Client: The target is an SseB protein N-terminal domain-containing protein from Planctomycetota.

Target sequence: MTDIDQPEDSDVNTSADSVPEPADVRTELDELAAAVRVKASPETLGPLWTATMNLERWFFPGVGAFPNLRPFSGLIDEEPYVMAFTVRARAERYAHTQNLVPEGSKPAIMSFPVVEAAKLCTRQHERGARWVVFDDGWAGWRFPLQQLAAIVNKYHVPS

Starting binder: MRRIKLRDNVIVYIYADDEKGIYLIEYVITDEDGDEYTYEVILPLGSDVSEENLLIFLKYLLGEN

Co-folded model of the target and the binder:
């Protein structure tokens, strides 16, 4: 057996800029969320929920000065939503595009294992938040905070 | 790097990255079964990362008011 071709990449990037961490790299979760948008059903929702609950960590843009740092919440239809992200770079981009930090400053980012992140989100329900939304500005999907602990228990596989 | 034991089951590591302009803070928490969980916080340099403030934030993370 012989190798027929070596891939030839005409987009030669040899600098530090060729190390991609852009928030725009398409992920498995983006594909799963897109399938739900085409047809919401148990066959599309289950995989999206499973993948979300089996990430290693969730990422939250933080607001406020340490130690009073808190996950950012936005208002949608006059209700607070906790803003969560599946990729750190997306949380960072979101903080900048939403002007949570001055231009040129580094955003504060909080990151937790999924079970612990869900507990933190559930406490925001006690403070009036109804939803957590993932990857707002990309594919975007949400979970009701009242049921989040149960959803994690159902879909998260301990590692 | 700073290493601070905040509680019997909680150790905090603080890494400063002057090039990126950030602290990376890792709260390493050991549960009753001996398994470790890590909470991570990235903060801009200049943040007040004193032991007192680390403990205040830990209480928030654990839901202790």
């Amino acid at each position: 057996m012989t190798d027929i071709d070596q891939p030839e990449d005409s987009d030669v990037n040899t600098s530090a800029d060729s190390v991609p961490e852009p928030a725009d790299v398409r992920t498995e979760l983006d594909e799963l969320a897109a399938a739900v948008r085409v047809k919401a059903s148990p066959e599309t929702l289950g995989p999206l929920w499973t993948a979300t609950m089996n990430l290693e960590r969730w990422f939250f843009p933080g607001v406020g000065a340490f130690p009073n740092l808190r996950p950012f919440s936005g208002l949608i239809d006059e209700e607070p939503y906790v803003m969560a992200f599946t990729v750190r770079a997306r949380a960072e981009r979101y903080a900048h595009t939403q002007n949570l930090v001055p231009e040129g400053s580094k955003p504060a980012i909080m990151s937790f294992p999924v079970v612990e992140a869900a507990k933190l989100c559930t406490r925001q329900h006690e403070r009036g938040a109804r939803w957590v939304v993932f990857d707002d500005g990309w594919a975007g999907w949400r979970f009701p905070l009242q049921q989040l602990a149960a959803i994690v228990n159902k879909y998260h596989v301990p590692s | 790097m700073r290493r601070i034991k905040l509680r019997d089951n909680v150790i905090v590591y603080i890494y400063a990255d002057d090039e990126k302009g950030i602290y990376l803070i890792e709260y390493v928490i050991t549960d009753e079964d001996g398994d470790e969980y890590t909470y991570e916080v990235i903060l801009p340099l200049g943040s007040d990362v004193s032991e007192e403030n680390l403990l205040i934030f830990l209480k928030y993370l654990l839901g202790e008011n």

Consultant: All structures and outcomes here are model predictions, untested by experiment.

Client: The first candidate carries V49L, Y60F and L62R. The binder's V49 grazes the target's F66, Y60 rests on R70 and L120 with a backbone hydrogen bond to R123, and L62 brushes R123. What happens?

Consultant: Predicted binding is stronger, making this the best design so far. L49 packs against the target's F66, while F60 adds P71 but loses the R123 bond. R62 remains peripheral. Fuller hydrophobic contact may explain the gain, though no replacement can take sole credit.

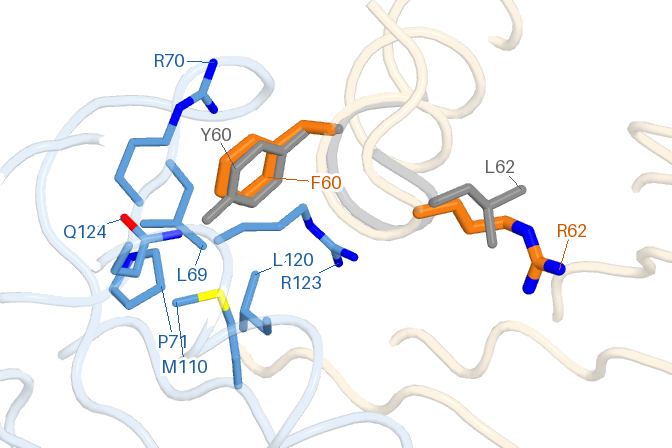
Y60F and L62R near the target's R70, P71, L120 and R123, with old side chains gray, new ones orange and target residues blue. These views use one predicted model apiece and draw its polar contacts as dashes; only those that persist from model to model count as bonds in the text.

Client: On that design, what about Y37T, I56E and L61A? Y37 touches the target's P113 and E116, I56 touches P67, and L61 meets F112 while its backbone bonds to R123.

Consultant: This outperforms its parent in silico and becomes the best design so far. T37 keeps only P113, while E56 and A61 retain their predecessors' partners. The binder's E40 now forms its salt bridge with the target's R57 instead of R88. The contacts don't explain the improvement.

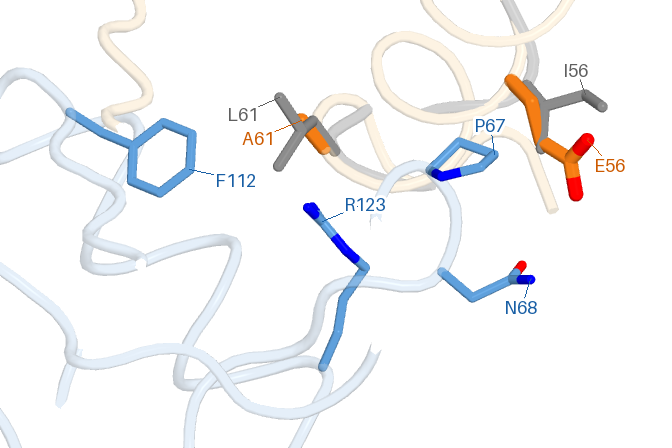
L61A and I56E beside the target's P67, F112 and R123.

Client: Next come T37V, E40N and I42V. T37 sits on the target's P113 and E40 pairs with R57, while I42 leans on R88. Positions 40 and 42 also bond backbone to backbone with the target's S111 and I109.

Consultant: Predicted binding is about the same, so the replacements are not kept. N40 and V42 lose their side-chain contacts but preserve the backbone bonds, and V37 adds the target's E116. Strand pairing may matter more than those side chains.

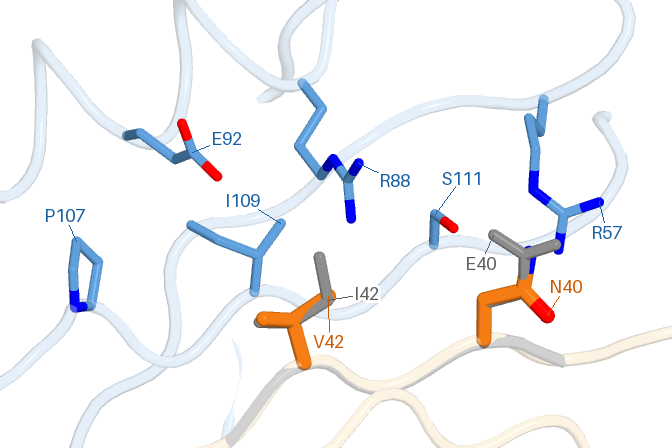
I42V and E40N near the target's R57, R88, I109 and S111.

Client: And E40K, L43F and E56N? E40 has that salt bridge to the target's R57, L43 lies against F66, and E56 against P67.

Consultant: The candidate underperforms the best design so far by a wide margin in silico. F43 reaches further, to the target's L69 and A108, and N56 stays on P67, but K40 puts a positive charge beside R57. Since asparagine was tolerated at 40, repulsion or crowding by F43 seems likelier than the missing salt bridge alone.

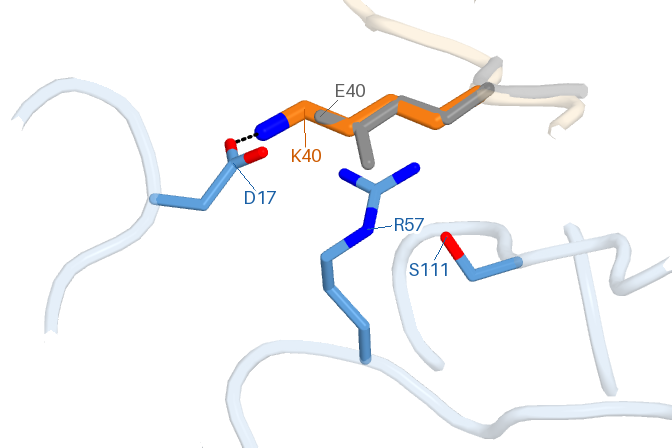
E40K near the target's D17, R57 and S111, with the old binder laid onto the new pose.

Client: What of V41Y, F60Y and R62I? V41 lightly touches the target's L69, I109 and M110, F60 covers R70, P71 and L120, and R62 skims R123.

Consultant: Predicted binding is much weaker. Y41 presses on the target's M110 and F112, Y60 adds hydrogen bonds to R123 and Q124, and I62 stays marginal. Meanwhile the binder's Y39 loses its bond to E116, and A61 leaves F112. The bulky ring at 41 may be displacing its neighbours.

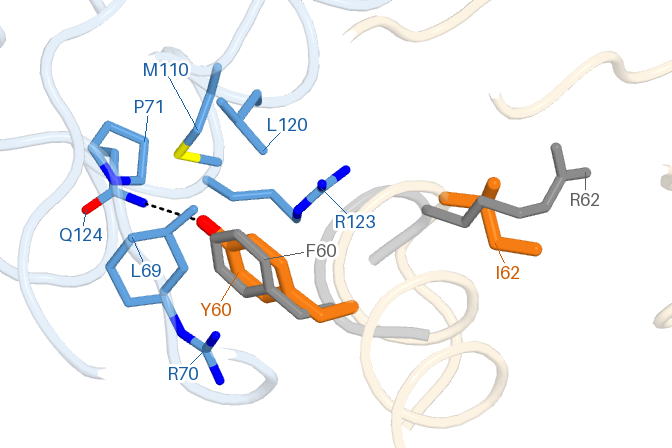
F60Y and R62I near the target's R70, P71, L120, R123 and Q124.

Client: How about Y27F, T38Q and L54V? Y27 grazes the target's F66, T38 bonds through its backbone to R57, and L54 packs against F66.

Consultant: There is no real change in silico, and the best design so far stands. F27 has no lasting target contact, Q38 keeps the bond, and V54 still reaches F66. A backbone bond can survive a new side chain, which probably explains the tolerance at 38.

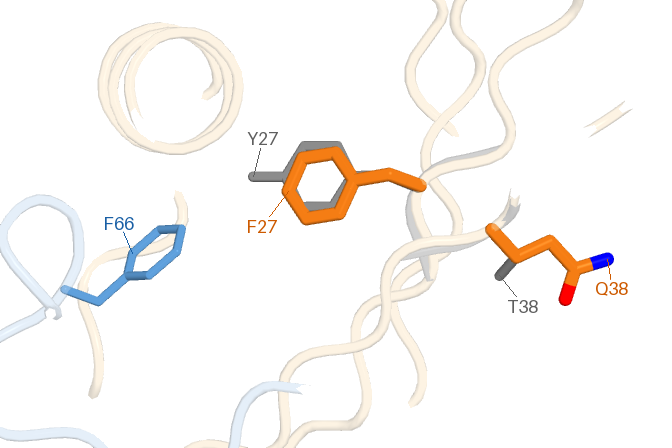
T38Q and Y27F with the target's F66.

Client: Consider I42L, P44Q and D48N. I42 touches the target's R88 and pairs with I109, P44 brushes S105 and K106, and D48 brushes F66.

Consultant: Predicted binding is far weaker, and the binder shifts. L42 now pairs with the target's S111, while Q44 takes over I109 and hydrogen-bonds to R88, E92 and P107. N48 loses steady contact. The strand appears to slip by two residues, perhaps because replacing proline frees a backbone NH for a different pairing.

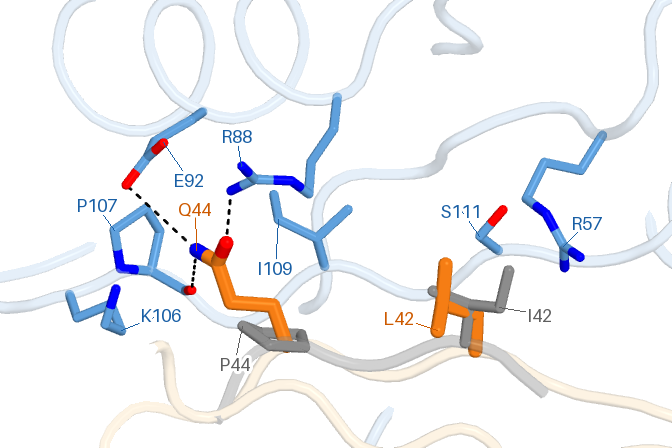
I42L and P44Q near the target's R88, E92, I109 and S111, with the old binder laid onto the new pose.

Client: What do L54Q, A61S and R62V do? L54 rests on the target's F66, A61 meets F112 and bonds to R123, and R62 skims R123.

Consultant: They weaken predicted binding. Q54 still touches the target's F66 and V62 remains marginal, while S61 keeps the backbone bond but loses F112. Polar side chains probably suit these aromatic surfaces less well.

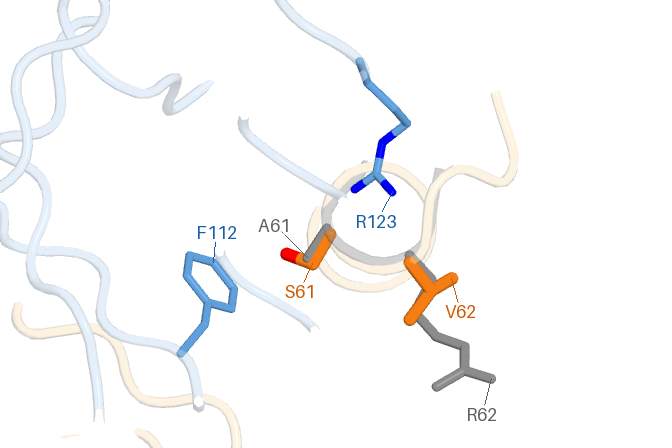
A61S and R62V beside the target's F112 and R123.

Client: Then T38I, I42L and F57W? T38 bonds to the target's R57, and I42 meets R88 and I109. The binder's F57 nestles among the target's F66, P67, L69 and M110.

Consultant: This underperforms badly in silico, with no reliable pose from which to read contacts. I42L also appeared in the slipped candidate, which makes it a suspect, but the other replacements could contribute.

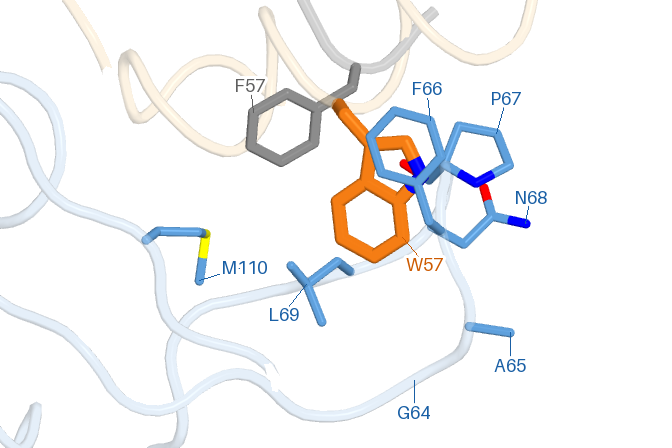
F57W near the target's F66, P67, L69 and M110, with the variant laid onto the earlier design's pose.

Client: And Y39L, N53S and G63P? Y39 lies on the target's F112 and E116, hydrogen-bonding to the latter. N53 touches F66 and P67, and G63 grazes R123.

Consultant: Predicted binding holds level, so none is carried forward. L39 keeps both partners without the hydrogen bond, S53 keeps its pair, and P63 settles against the target's R123. Hydrophobic packing may be enough at 39.

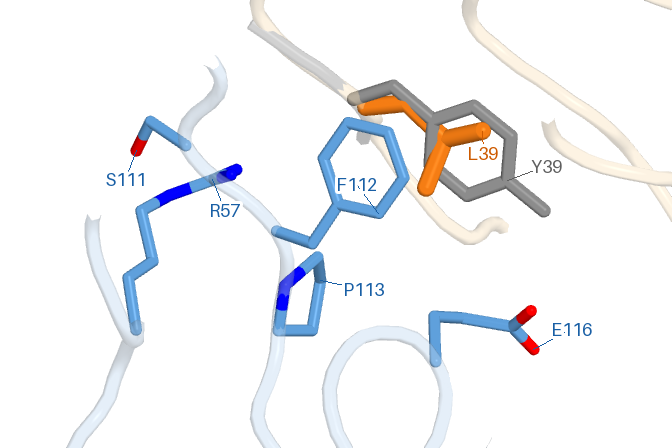
Y39L beside the target's F112, P113 and E116.

Client: What about E40D, F57W and A61I? E40 pairs with the target's R57 and S111, the binder's F57 occupies the patch around L69, and A61 meets F112 and R123.

Consultant: The candidate roughly matches the best design so far without replacing it. D40 preserves the salt bridge, and I61 makes only glancing contact. W57 keeps the patch, adds the target's F112 and hydrogen-bonds to the backbone of L69. Tryptophan can apparently fit, which points toward T38I or I42L in its earlier combination.

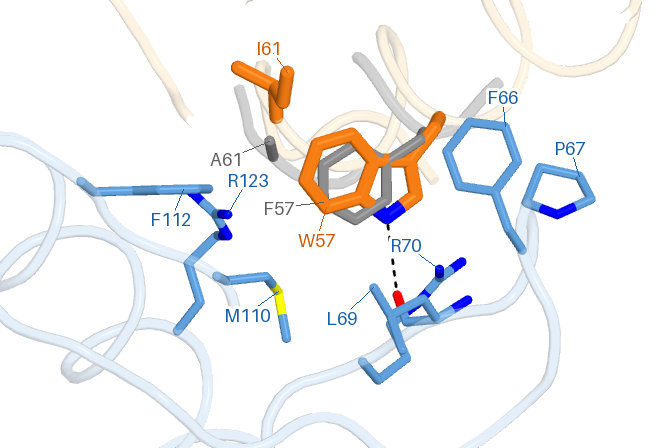
F57W and A61I near the target's F66, L69, M110, F112 and R123.

Client: How do Y39E, E40N and F60I fare? Y39 contacts the target's F112 and E116, E40 contacts R57 and S111, and F60 spans R70, P71 and L120.

Consultant: Predicted binding is much weaker, and the model cannot place the binder with confidence. N40 was tolerated before, so suspicion falls on the others. E39 would bring a negative charge near the target's E116, and I60 gives up a broad aromatic face.

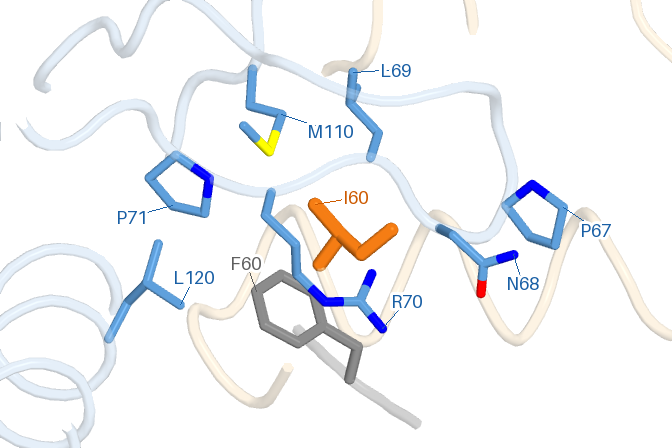
F60I near the target's R70, P71 and L120, with the variant laid onto the earlier design's pose.

Client: Take I25V, T37L and F60Y. I25 has no lasting target contact, T37 touches the target's P113, and F60 spans R70, P71 and L120.

Consultant: The result is a tie in silico, and nothing is adopted. V25 stays clear of the target, L37 moves to E116, and Y60 keeps its packing while adding a backbone bond to R123. Either ring seems acceptable at 60, so the earlier drop with F60Y more likely came from V41Y or R62I.

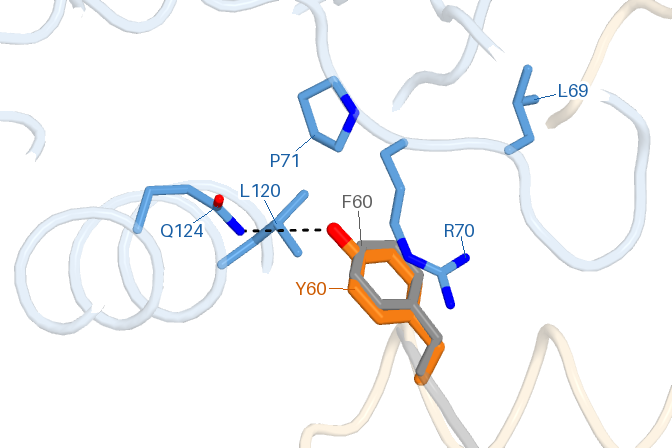
F60Y near the target's R70, P71, L120 and Q124.

Client: What follows from Y39D, N53Q and F57L? Y39 meets the target's F112 and E116, N53 meets F66 and P67, and the binder's F57 touches F66, P67, L69 and M110.

Consultant: Predicted binding becomes far weaker. Q53 keeps its partners, but D39 loses the target's E116, and L57 loses P67 and M110. A new salt bridge from the binder's R62 to E116 does not compensate. An acid at 39 and an underfilled patch at 57 are both plausible causes.

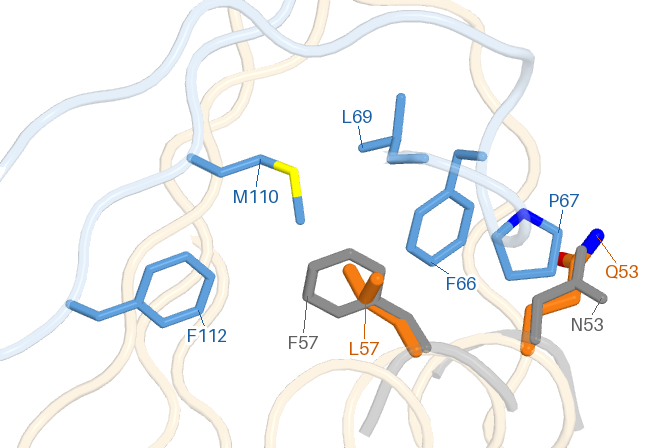
F57L and N53Q near the target's F66, P67, L69 and M110.

Client: And I42L, P44K and A61P? I42 meets the target's R88 and I109, P44 brushes S105 and K106, and A61 meets F112 and R123.

Consultant: It falls far behind in silico and yields no dependable pose. Changing 42 and 44 together may again disturb the strand, while proline at 61 could distort the binder's helix.

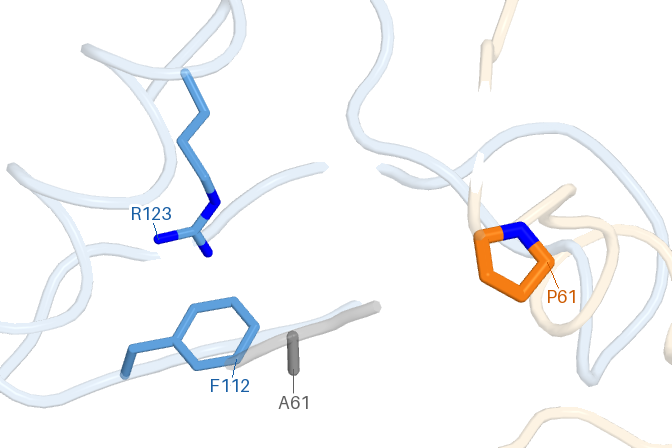
A61P beside the target's F112 and R123, with the variant laid onto the earlier design's pose.

Client: What about P44Q, L49V and G63Y? P44 grazes the target's S105 and K106, L49 rests on F66, and G63 grazes R123.

Consultant: Predicted binding is much weaker, with the binder's placement uncertain. Valine at 49 still allowed a pose in the starting design, so losing P44 is a likelier cause, though the bulk of Y63 cannot be excluded.

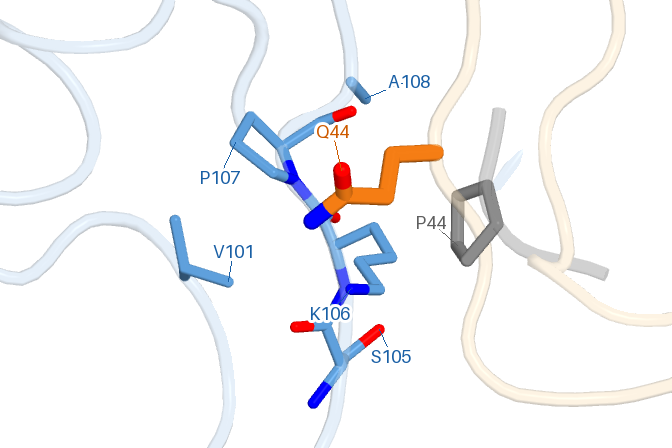
P44Q near the target's S105, K106 and P107, with the variant laid onto the earlier design's pose.

Client: How about T37V, I42T and F60Y? T37 touches the target's P113, I42 meets R88 and I109, and F60 spans R70, P71 and L120.

Consultant: Predicted binding is essentially unchanged, so these are not kept. V37 stays on the target's P113, and Y60 adds a hydrogen bond to Q124. T42 preserves the strand pairing and hydrogen-bonds to R88. Like isoleucine and valine, threonine branches at its beta carbon, which favors strands and may be what position 42 needs.

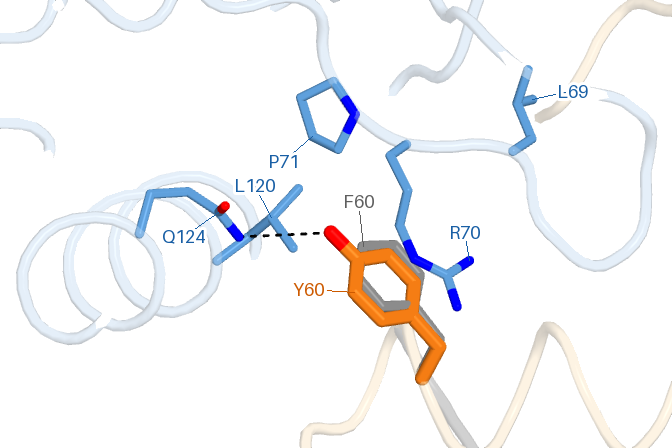
F60Y beside the target's R70, P71, L120 and Q124.

Client: Which design is best overall?

Consultant: The second candidate, which combines Y37T, V49L, I56E, Y60F, L61A and L62R. It outperforms the start in silico, and its interface is predicted with confidence.

Final binder: MRRIKLRDNVIVYIYADDEKGIYLIEYVITDEDGDETTYEVILPLGSDLSEENLLEFLKFARGEN

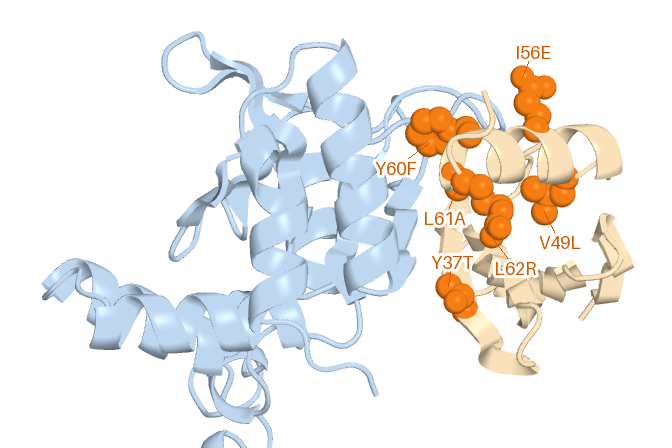
The final complex, with the target pale blue, the binder pale orange and side chains that differ from the start as orange spheres.

Client: So what does this target want from a binder?

Consultant: The predictions favor a strand whose positions 40 and 42 pair with the target's S111 and I109. That goes with a beta-branched residue at 42, proline at 44, and an acid or asparagine at 40, beside the target's R57. Binder position 39 suits tyrosine or leucine against the target's F112 and E116.

On the binder's helix, they favor phenylalanine or tryptophan at 57 for the target's F66, P67, L69 and M110, and phenylalanine or tyrosine at 60 for R70, P71 and L120. Nonpolar residues at binder positions 43, 49 and 54 cover the target's F66, and alanine at 61 suffices for F112.

Every candidate combines replacements, so the warnings are inferences. The predictions argue against acids at 39, lysine at 40, a large ring at 41, leucine at 42, replacing the proline at 44, and losing the rings at 57 or 60.